The target is an HU domain-containing protein from Flavobacteriia.

Target sequence: MIKYILKEQVNPQDLAAQNKFLPVKIKQETLTLRDFAKRISRESTVSSMDAMAVLEGLLQIIPDEIANGKIIKLGDFGTFRSTITSETAISKEAFHISQIKGLNVRFRPSKEFTKQISHIDFQMDS

Starting binder sequence: DEEEREMLKKILEAIINVLSRMVERSGGKDEEIIKQLRIAKEMRDKEEYDAEIILQLAAFILWTVLSN

In silico complex, binder last:
Amino acid sequence: MIKYILKEQVNPQDLAAQNKFLPVKIKQETLTLRDFAKRISRESTVSSMDAMAVLEGLLQIIPDEIANGKIIKLGDFGTFRSTITSETAISKEAFHISQIKGLNVRFRPSKEFTKQISHIDFQMDS
Amino acid sequence: DEEEREMLKKILEAIINVLSRMVERSGGKDEEIIKQLRIAKEMRDKEEYDAEIILQLAAFILWTVLSN
Repeated sequence: MIKYILKEQVNPQDLAAQNKFLPVKIKQETLTLRDFAKRISRESTVSSMDAMAVLEGLLQIIPDEIANGKIIKLGDFGTFRSTITSETAISKEAFHISQIKGLNVRFRPSKEFTKQISHIDFQMDS
Repeated sequence: DEEEREMLKKILEAIINVLSRMVERSGGKDEEIIKQLRIAKEMRDKEEYDAEIILQLAAFILWTVLSN
């Protein structure tokens, strides 16, 4: 269940316009890596230490493989991709490596992931 | 590098432990779990650790737990 409040949208460029309202998601429970480790442990009947090691492995491998230029396809979860964040140069000859500011890492959920969450209940919070 | 190899080996051992328990819980009837366990064990036996395959094994475990 997704909880939301209605936030008033005032158009600062047209104060005479009717105010509009937009639902904004509110903070709900945060699940930690340890909470997921407990779920794996219950499903597989192994120690939470082994489950935690699997999860920590994902956290270590994914950044390393992205830093090596890989696209990370995780089956039914989705895909990690990256793009270079950089200033532009007028010409190839004017380009400096210092213009590269870093990577922009994005995750795109798979079709299967999206299907799993396609039936969503929304509830306005008081 | 040897530090990365040791890390991958440790993760793979945990994956094998989890997959083995999942096979036991399913009574050996879930062919996909058995397939994933075979892949993990073959990698361990060859001692040739592939980070992409290990990621797929870990992702399979998580997906299976989340989706029943």

All structures and effects on binding described here are computed predictions, not experimental measurements.

## Design 1

Q: What does I11V, in the binder's first helix, do to the starting design?

A: It is predicted to be helpful, and it gives the best design so far. Binder Ile11 lies against target Gly57 and Ile61. Valine, one carbon smaller, keeps only the Gly57 contact, while binder Met7 now reaches target Ile61. Binder Gln56 loses a hydrogen bond to the target backbone. The shorter side chain may let the helices sit more comfortably together.

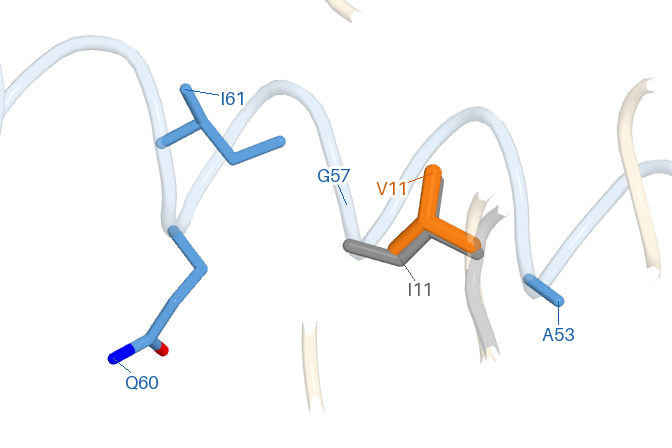
I11V beside target Gly57 and Ile61, with the old side chain in gray, the new one in orange and target residues in blue. Only one of the repeated predictions is pictured each time, with dashes for its possible hydrogen bonds; the text goes by what most predictions agree on, which may be fewer bonds.

## Design 2

Q: With Val11 in place, how does M7Y fare one helical turn away?

A: This mutation is predicted to be harmless but brings no gain, so Met7 stays. Tyrosine keeps methionine's contacts with target Gln60 and Ile61, covers Gly57, and hydrogen-bonds to the backbone of Glu56 and Gly57. Other contacts shift, and binder Glu52 loses its salt bridge to target Lys70, so gains and losses may cancel.

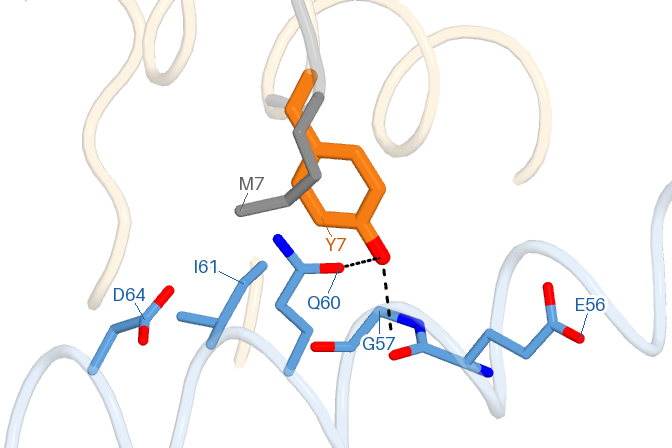
M7Y with target Glu56, Gly57, Gln60 and Ile61.

## Design 3

Q: What happens with M7Y+L55A+S67N, which spans the first and third helices?

A: The combination is predicted to be helpful and is carried forward. Binder Tyr7 rests on target Gly57 and Gln60. Binder Leu55 contacts target Leu58, Ile61, Ile62 and Ile72, whereas alanine meets only Ile61. Binder Asn67 hydrogen-bonds to target Gln116, which serine only grazes.

Binder Ile54 and Ala59 also gain packing, and Gln56 regains its bond to the backbone of target Lys73. Less bulk may let the third helix settle closer, though no single mutation can be credited.

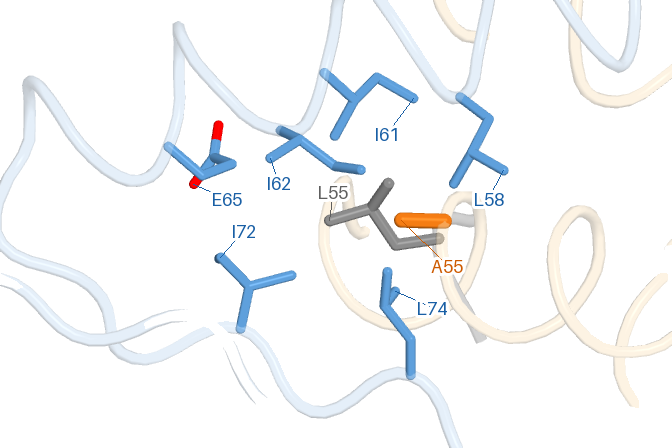
L55A facing target Leu58, Ile61, Ile62 and Ile72.

## Design 4

Q: How does L8S+R25Y+L62A compare with the best design so far?

A: It is predicted to be very harmful and is dropped. Beforehand, binder Leu8 touches target Ile61, binder Leu62 sits among target Phe36, Leu55 and Phe77, and binder Arg25 bonds to the backbone of target Arg42 and Glu43. The mutant cannot be placed reliably on the target. Removing two hydrophobic leucines is a plausible cause, but the tyrosine may contribute.

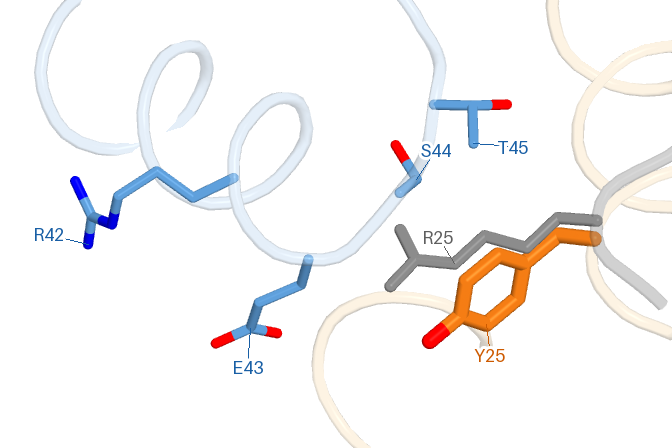
R25Y near target Arg42, Glu43, Ser44 and Thr45.

## Design 5

Q: What is the effect of A58Y, in the middle of the third helix?

A: On its own, it is predicted to be severely harmful, so alanine stays. The methyl group of binder Ala58 lies directly against target Leu58. With tyrosine, no dependable binding arrangement emerges, which suggests that an aromatic ring has no room here.

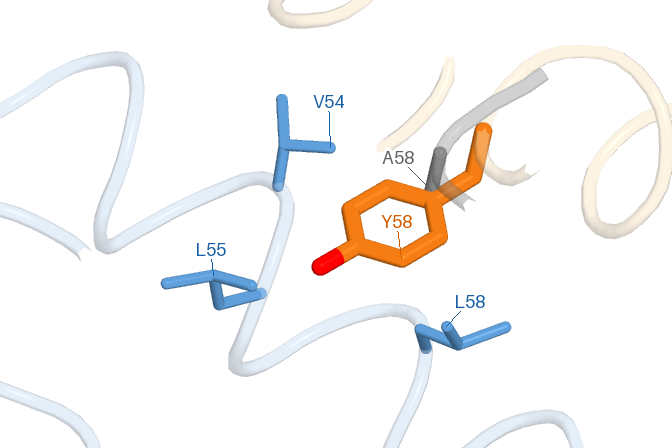
A58Y with target Val54, Leu55 and Leu58.

## Design 6

Q: How does the binder respond to R21K+A59I+W63F?

A: The set is predicted to be very harmful and is not kept. In the best design so far, binder Arg21 hydrogen-bonds to target Thr45, and binder Ala59 nestles against target Leu58, Leu74 and Phe77. Binder Trp63 bonds to target Asp76 and contacts Phe77, Glu112, Phe113 and Gln116.

The mutant's placement is too uncertain to show new contacts. Isoleucine may crowd its site, and phenylalanine lacks tryptophan's hydrogen-bonding ring NH, but these effects cannot be separated.

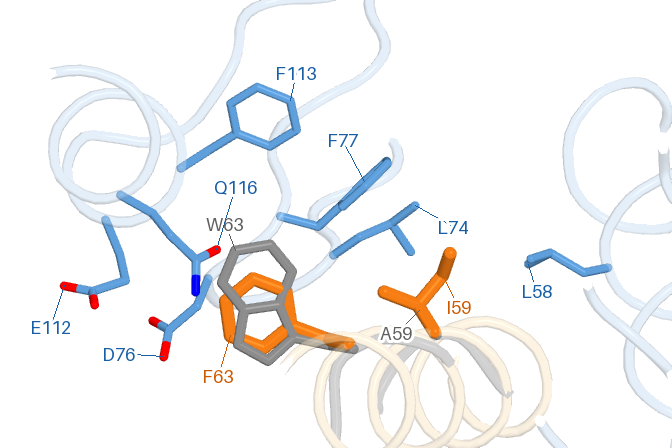
W63F and A59I among target Leu58, Leu74, Asp76, Phe77 and Phe113.

## Design 7

Q: What follows from R25H+E52W+A55M?

A: Together they are predicted to be highly harmful, and none is retained. Binder Arg25 starts out bonded to the target backbone, Glu52 only skims the target near Glu65 and Lys70, and binder Ala55 meets target Ile61. No trustworthy complex emerges afterward. Added bulk on the third helix could obstruct it, and histidine may lack arginine's reach.

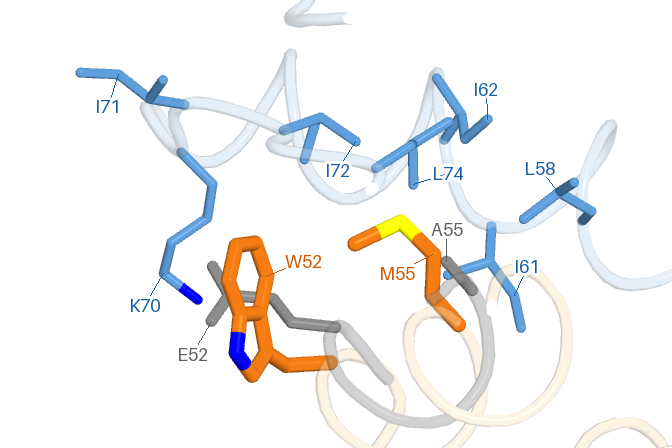
A55M and E52W near target Leu58, Ile61, Lys70 and Ile72.

## Design 8

Q: What does I61M do in the binder's third helix?

A: Although chemically modest, it is predicted to be very harmful, and isoleucine stays. Binder Ile61 contacts target Ile40 and Val54, while the methionine variant has no clear position on the target. Both residues are hydrophobic, so the stiff, branched shape of isoleucine may be what matters.

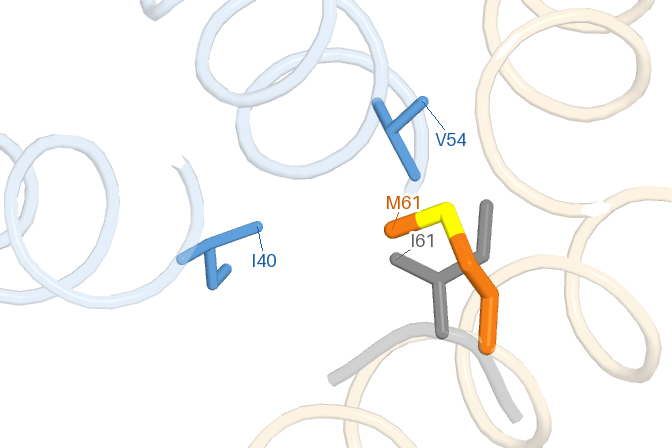
I61M beside target Ile40 and Val54.

## Design 9

Q: How does Y7N+A55L+V65A turn out?

A: It is predicted to be strongly harmful and is set aside. Binder Asn7 hardly reaches target Gln60, where tyrosine rests. Binder Ala65 gives up valine's packing on target Arg39, Ile40 and Glu43. Binder Leu55 regains its broad hydrophobic contacts, yet the first helix loses contacts with target Asp50 and Val54. Filling one patch may come at the cost of the overall fit.

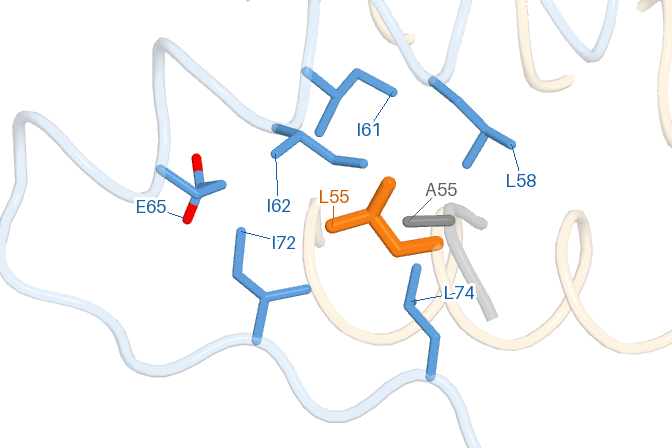
A55L against target Leu58, Ile61, Ile62 and Ile72.

## Design 10

Q: What comes of I15V+R25K+E52V?

A: This trio is predicted to be helpful, making it the best design so far. Binder Val15 keeps isoleucine's contact with target Val54. Binder Lys25 loses arginine's backbone bond to target Arg42, but keeps the one to Glu43 and adds a salt bridge with that residue. Binder Val52 leans on target Glu65, which the earlier glutamate only brushes. Better charge matching at the two target glutamates may explain the gain, though neither mutation is tested alone.

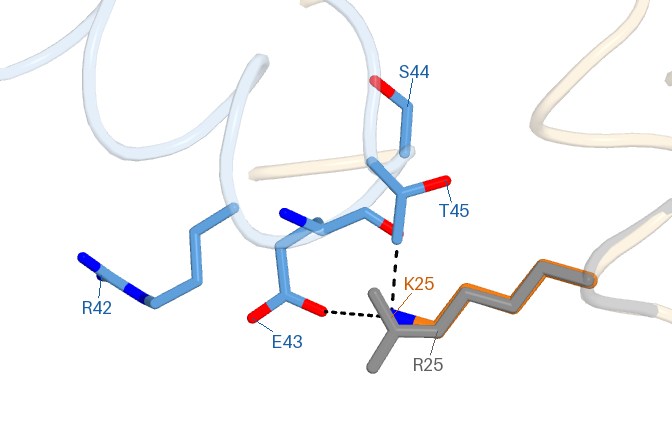
R25K with target Arg42, Glu43, Ser44 and Thr45.

## Design 11

Q: On this new background, what does A58Q do?

A: Glutamine is predicted to be very harmful, and Ala58 remains. It keeps alanine's contact with target Leu58, adds Val54, and hydrogen-bonds to the backbone of both. However, binder Val15, Asn17 and Ala55 each lose packing. Taken with A58Y, this suggests that a larger side chain here wedges the surfaces apart, even when it makes contacts of its own.

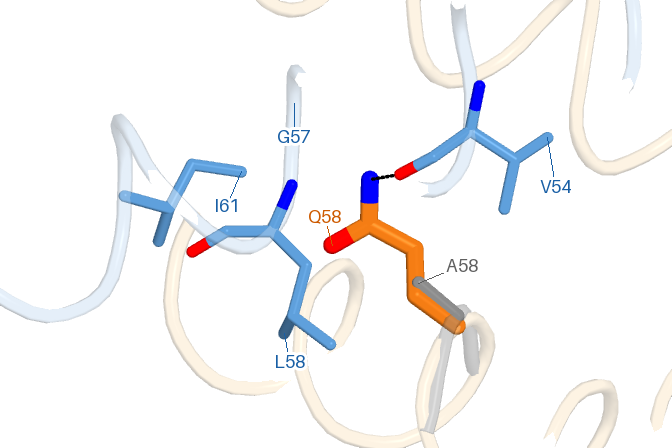
A58Q among target Val54, Gly57, Leu58 and Ile61.

## Design 12

Q: What about L66E, near the end of the third helix?

A: The swap is predicted to be harmless, and with no clear gain it is not adopted. Binder Leu66 lies against target Phe36 and Arg39. Glutamate still touches Phe36 and forms a salt bridge with Arg39, which plausibly repays the lost hydrophobic packing.

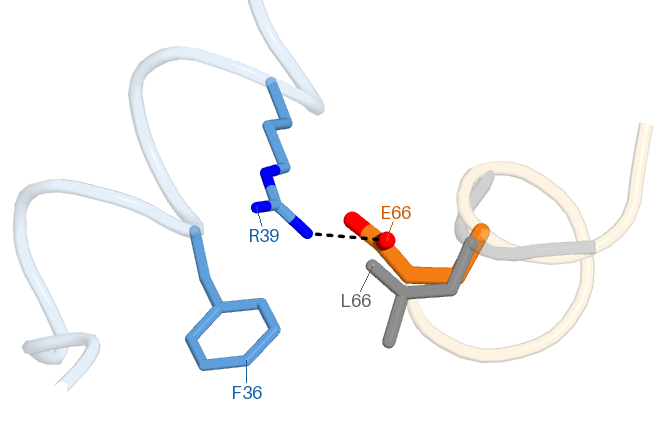
L66E next to target Phe36 and Arg39.

## Design 13

Q: How does N17Y+Q56E+I61L affect the binder?

A: These mutations are predicted to be severely harmful and are discarded. Before the change, binder Asn17 hydrogen-bonds to target Asp50, binder Gln56 bonds to the backbone of target Lys73, and binder Ile61 touches target Ile40. Afterward, the binding geometry is unresolved. Tyrosine may be too large, glutamate cannot donate a hydrogen bond as glutamine does, and leucine branches differently from isoleucine. Any of these could matter.

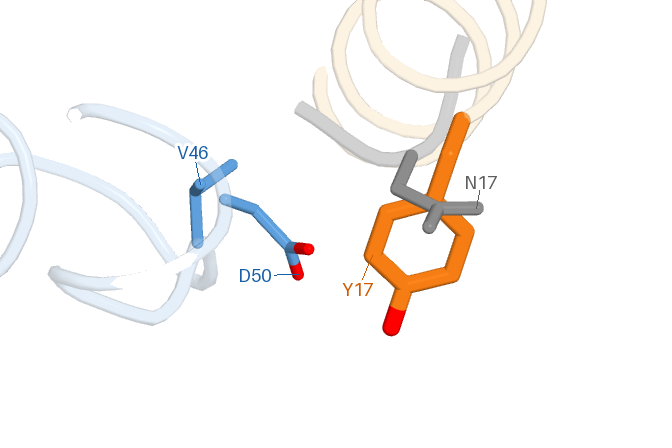
N17Y near target Val46 and Asp50.

## Design 14

Q: What happens when V11I+V52E+A55L restores three starting residues?

A: The reversal is predicted to be very harmful, so the best design so far stands. Binder Ile11 regains target Ile61, and binder Leu55 spreads across the target's hydrophobic patch. Binder Glu52 pairs with target Lys70 but sits near the like charge of Glu65. Meanwhile, binder Val15, Ala51 and Ala59 lose contacts. Crowding and repulsion may outweigh the added interactions.

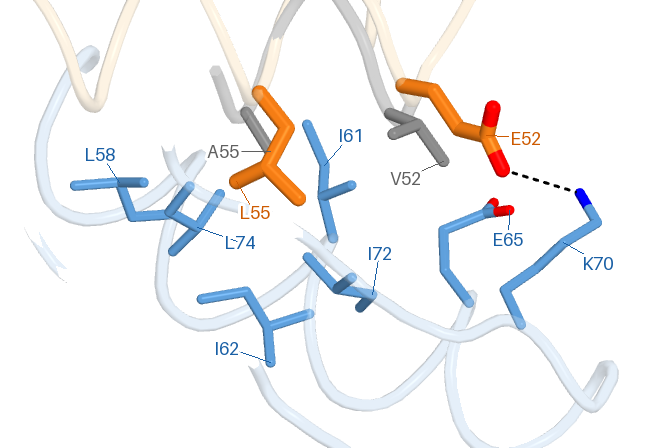
A55L and V52E with target Leu58, Ile61, Glu65, Lys70 and Ile72.

## Design 15

Q: What is the result of V18T+A51Y+W63R?

A: This design is predicted to be highly harmful and goes no further. Binder Val18 ordinarily contacts target Val46 and Asp50, binder Ala51 meets target Glu65, and binder Trp63 covers the area around target Phe77 and Phe113. The mutant has no credible docked structure. Arginine might suit the acidic residues nearby but is probably a poor substitute for the aromatic ring. The polar threonine and bulky tyrosine may also contribute.

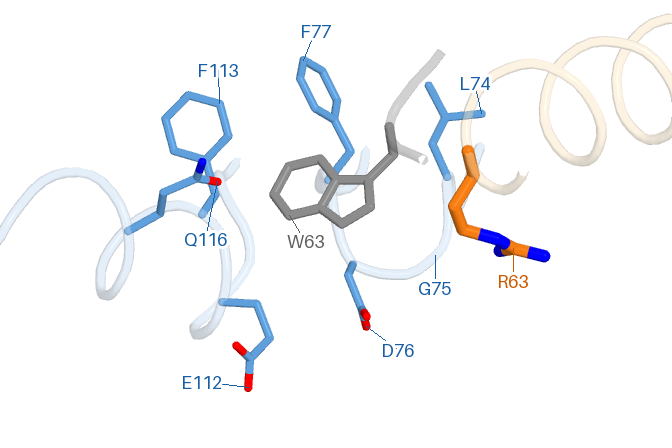
W63R among target Asp76, Phe77, Glu112, Phe113 and Gln116.

## Design 16

Q: What does R21A do in the first helix?

A: It is predicted to be harmless, leaving the best design so far unchanged. Binder Arg21 touches target Ser44 and Val46 and bonds to the backbone of Thr45. Alanine keeps only the Ser44 contact, and binder Met22 now touches that serine too. The arginine's extra contacts seem dispensable, or the methionine may compensate.

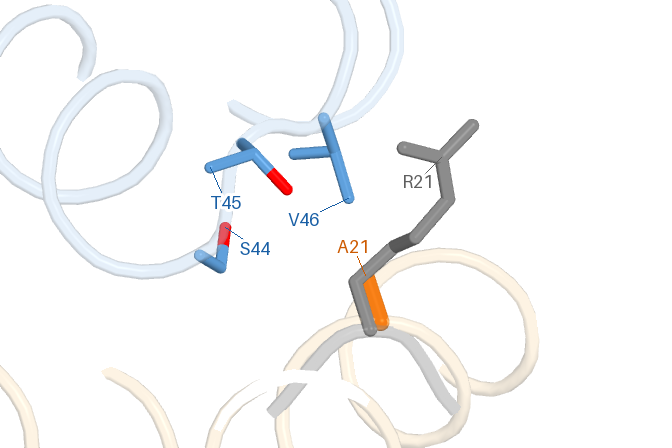
R21A beside target Ser44, Thr45 and Val46.

## Design 17

Q: How does Y7K+A55L+Q56N fare?

A: The group is predicted to be very harmful and is not carried forward. Binder Lys7 loses tyrosine's packing on target Gly57 and Gln60, while binder Asn56 preserves the backbone bond to target Lys73. Binder Leu55 again touches more of the target than alanine does, but binder Ala14, Val52 and Ile54 lose contacts. This fits crowding at position 55, although the other mutations may share responsibility.

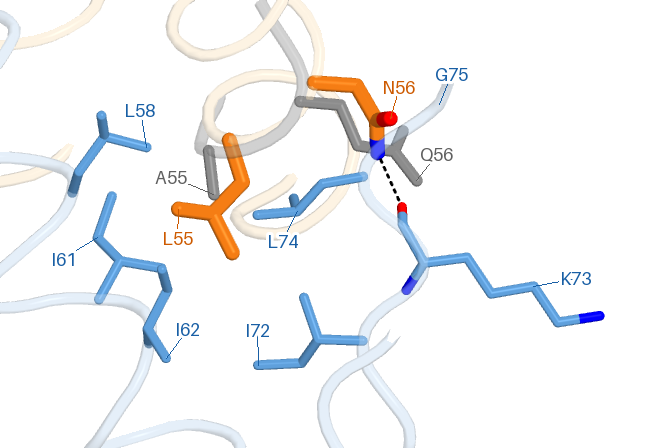
A55L and Q56N near target Leu58, Ile61, Ile72 and Lys73.

## What the predictions favor

The best design overall is Design 10, which carries M7Y+I11V+I15V+R25K+E52V+L55A+S67N and is predicted to be a large improvement on the start.

Final binder sequence: DEEEREYLKKVLEAVINVLSRMVEKSGGKDEEIIKQLRIAKEMRDKEEYDAVIIAQLAAFILWTVLNN

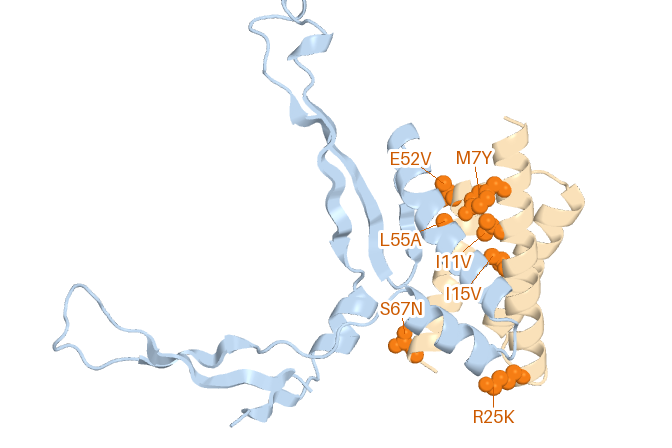
The whole final complex, with the target in pale blue, the binder in pale orange and side chains that differ from the start as orange spheres.

The predictions favor two binder helices lying close against the target, with small side chains where the surfaces meet. The clearest cases are binder Val11 over target Gly57 and binder Ala58 against target Leu58. Alanine also appears to suit binder positions 55 and 59, though that evidence comes from combined mutations.

Larger hydrophobic residues carry the neighboring interface. Binder Ile61 is preferred to methionine, and binder Leu62 and Trp63 cover the target's phenylalanines, although neither is changed alone. Around them, the favored binder has Tyr7 on target Gln60, hydrogen bonds from its own Asn17, Gln56 and Asn67, a positive Lys25 by target Glu43, and an uncharged Val52 by target Glu65. Binder position 21 tolerates alanine, and position 66 tolerates glutamate.

The predictions argue against bulk at binder position 58 and, less certainly, at 55 and 59. They also caution against stripping the large hydrophobic residues or placing a negative charge beside target Glu65. Extra contacts from one side chain are not expected to improve binding if its neighbors lose their fit.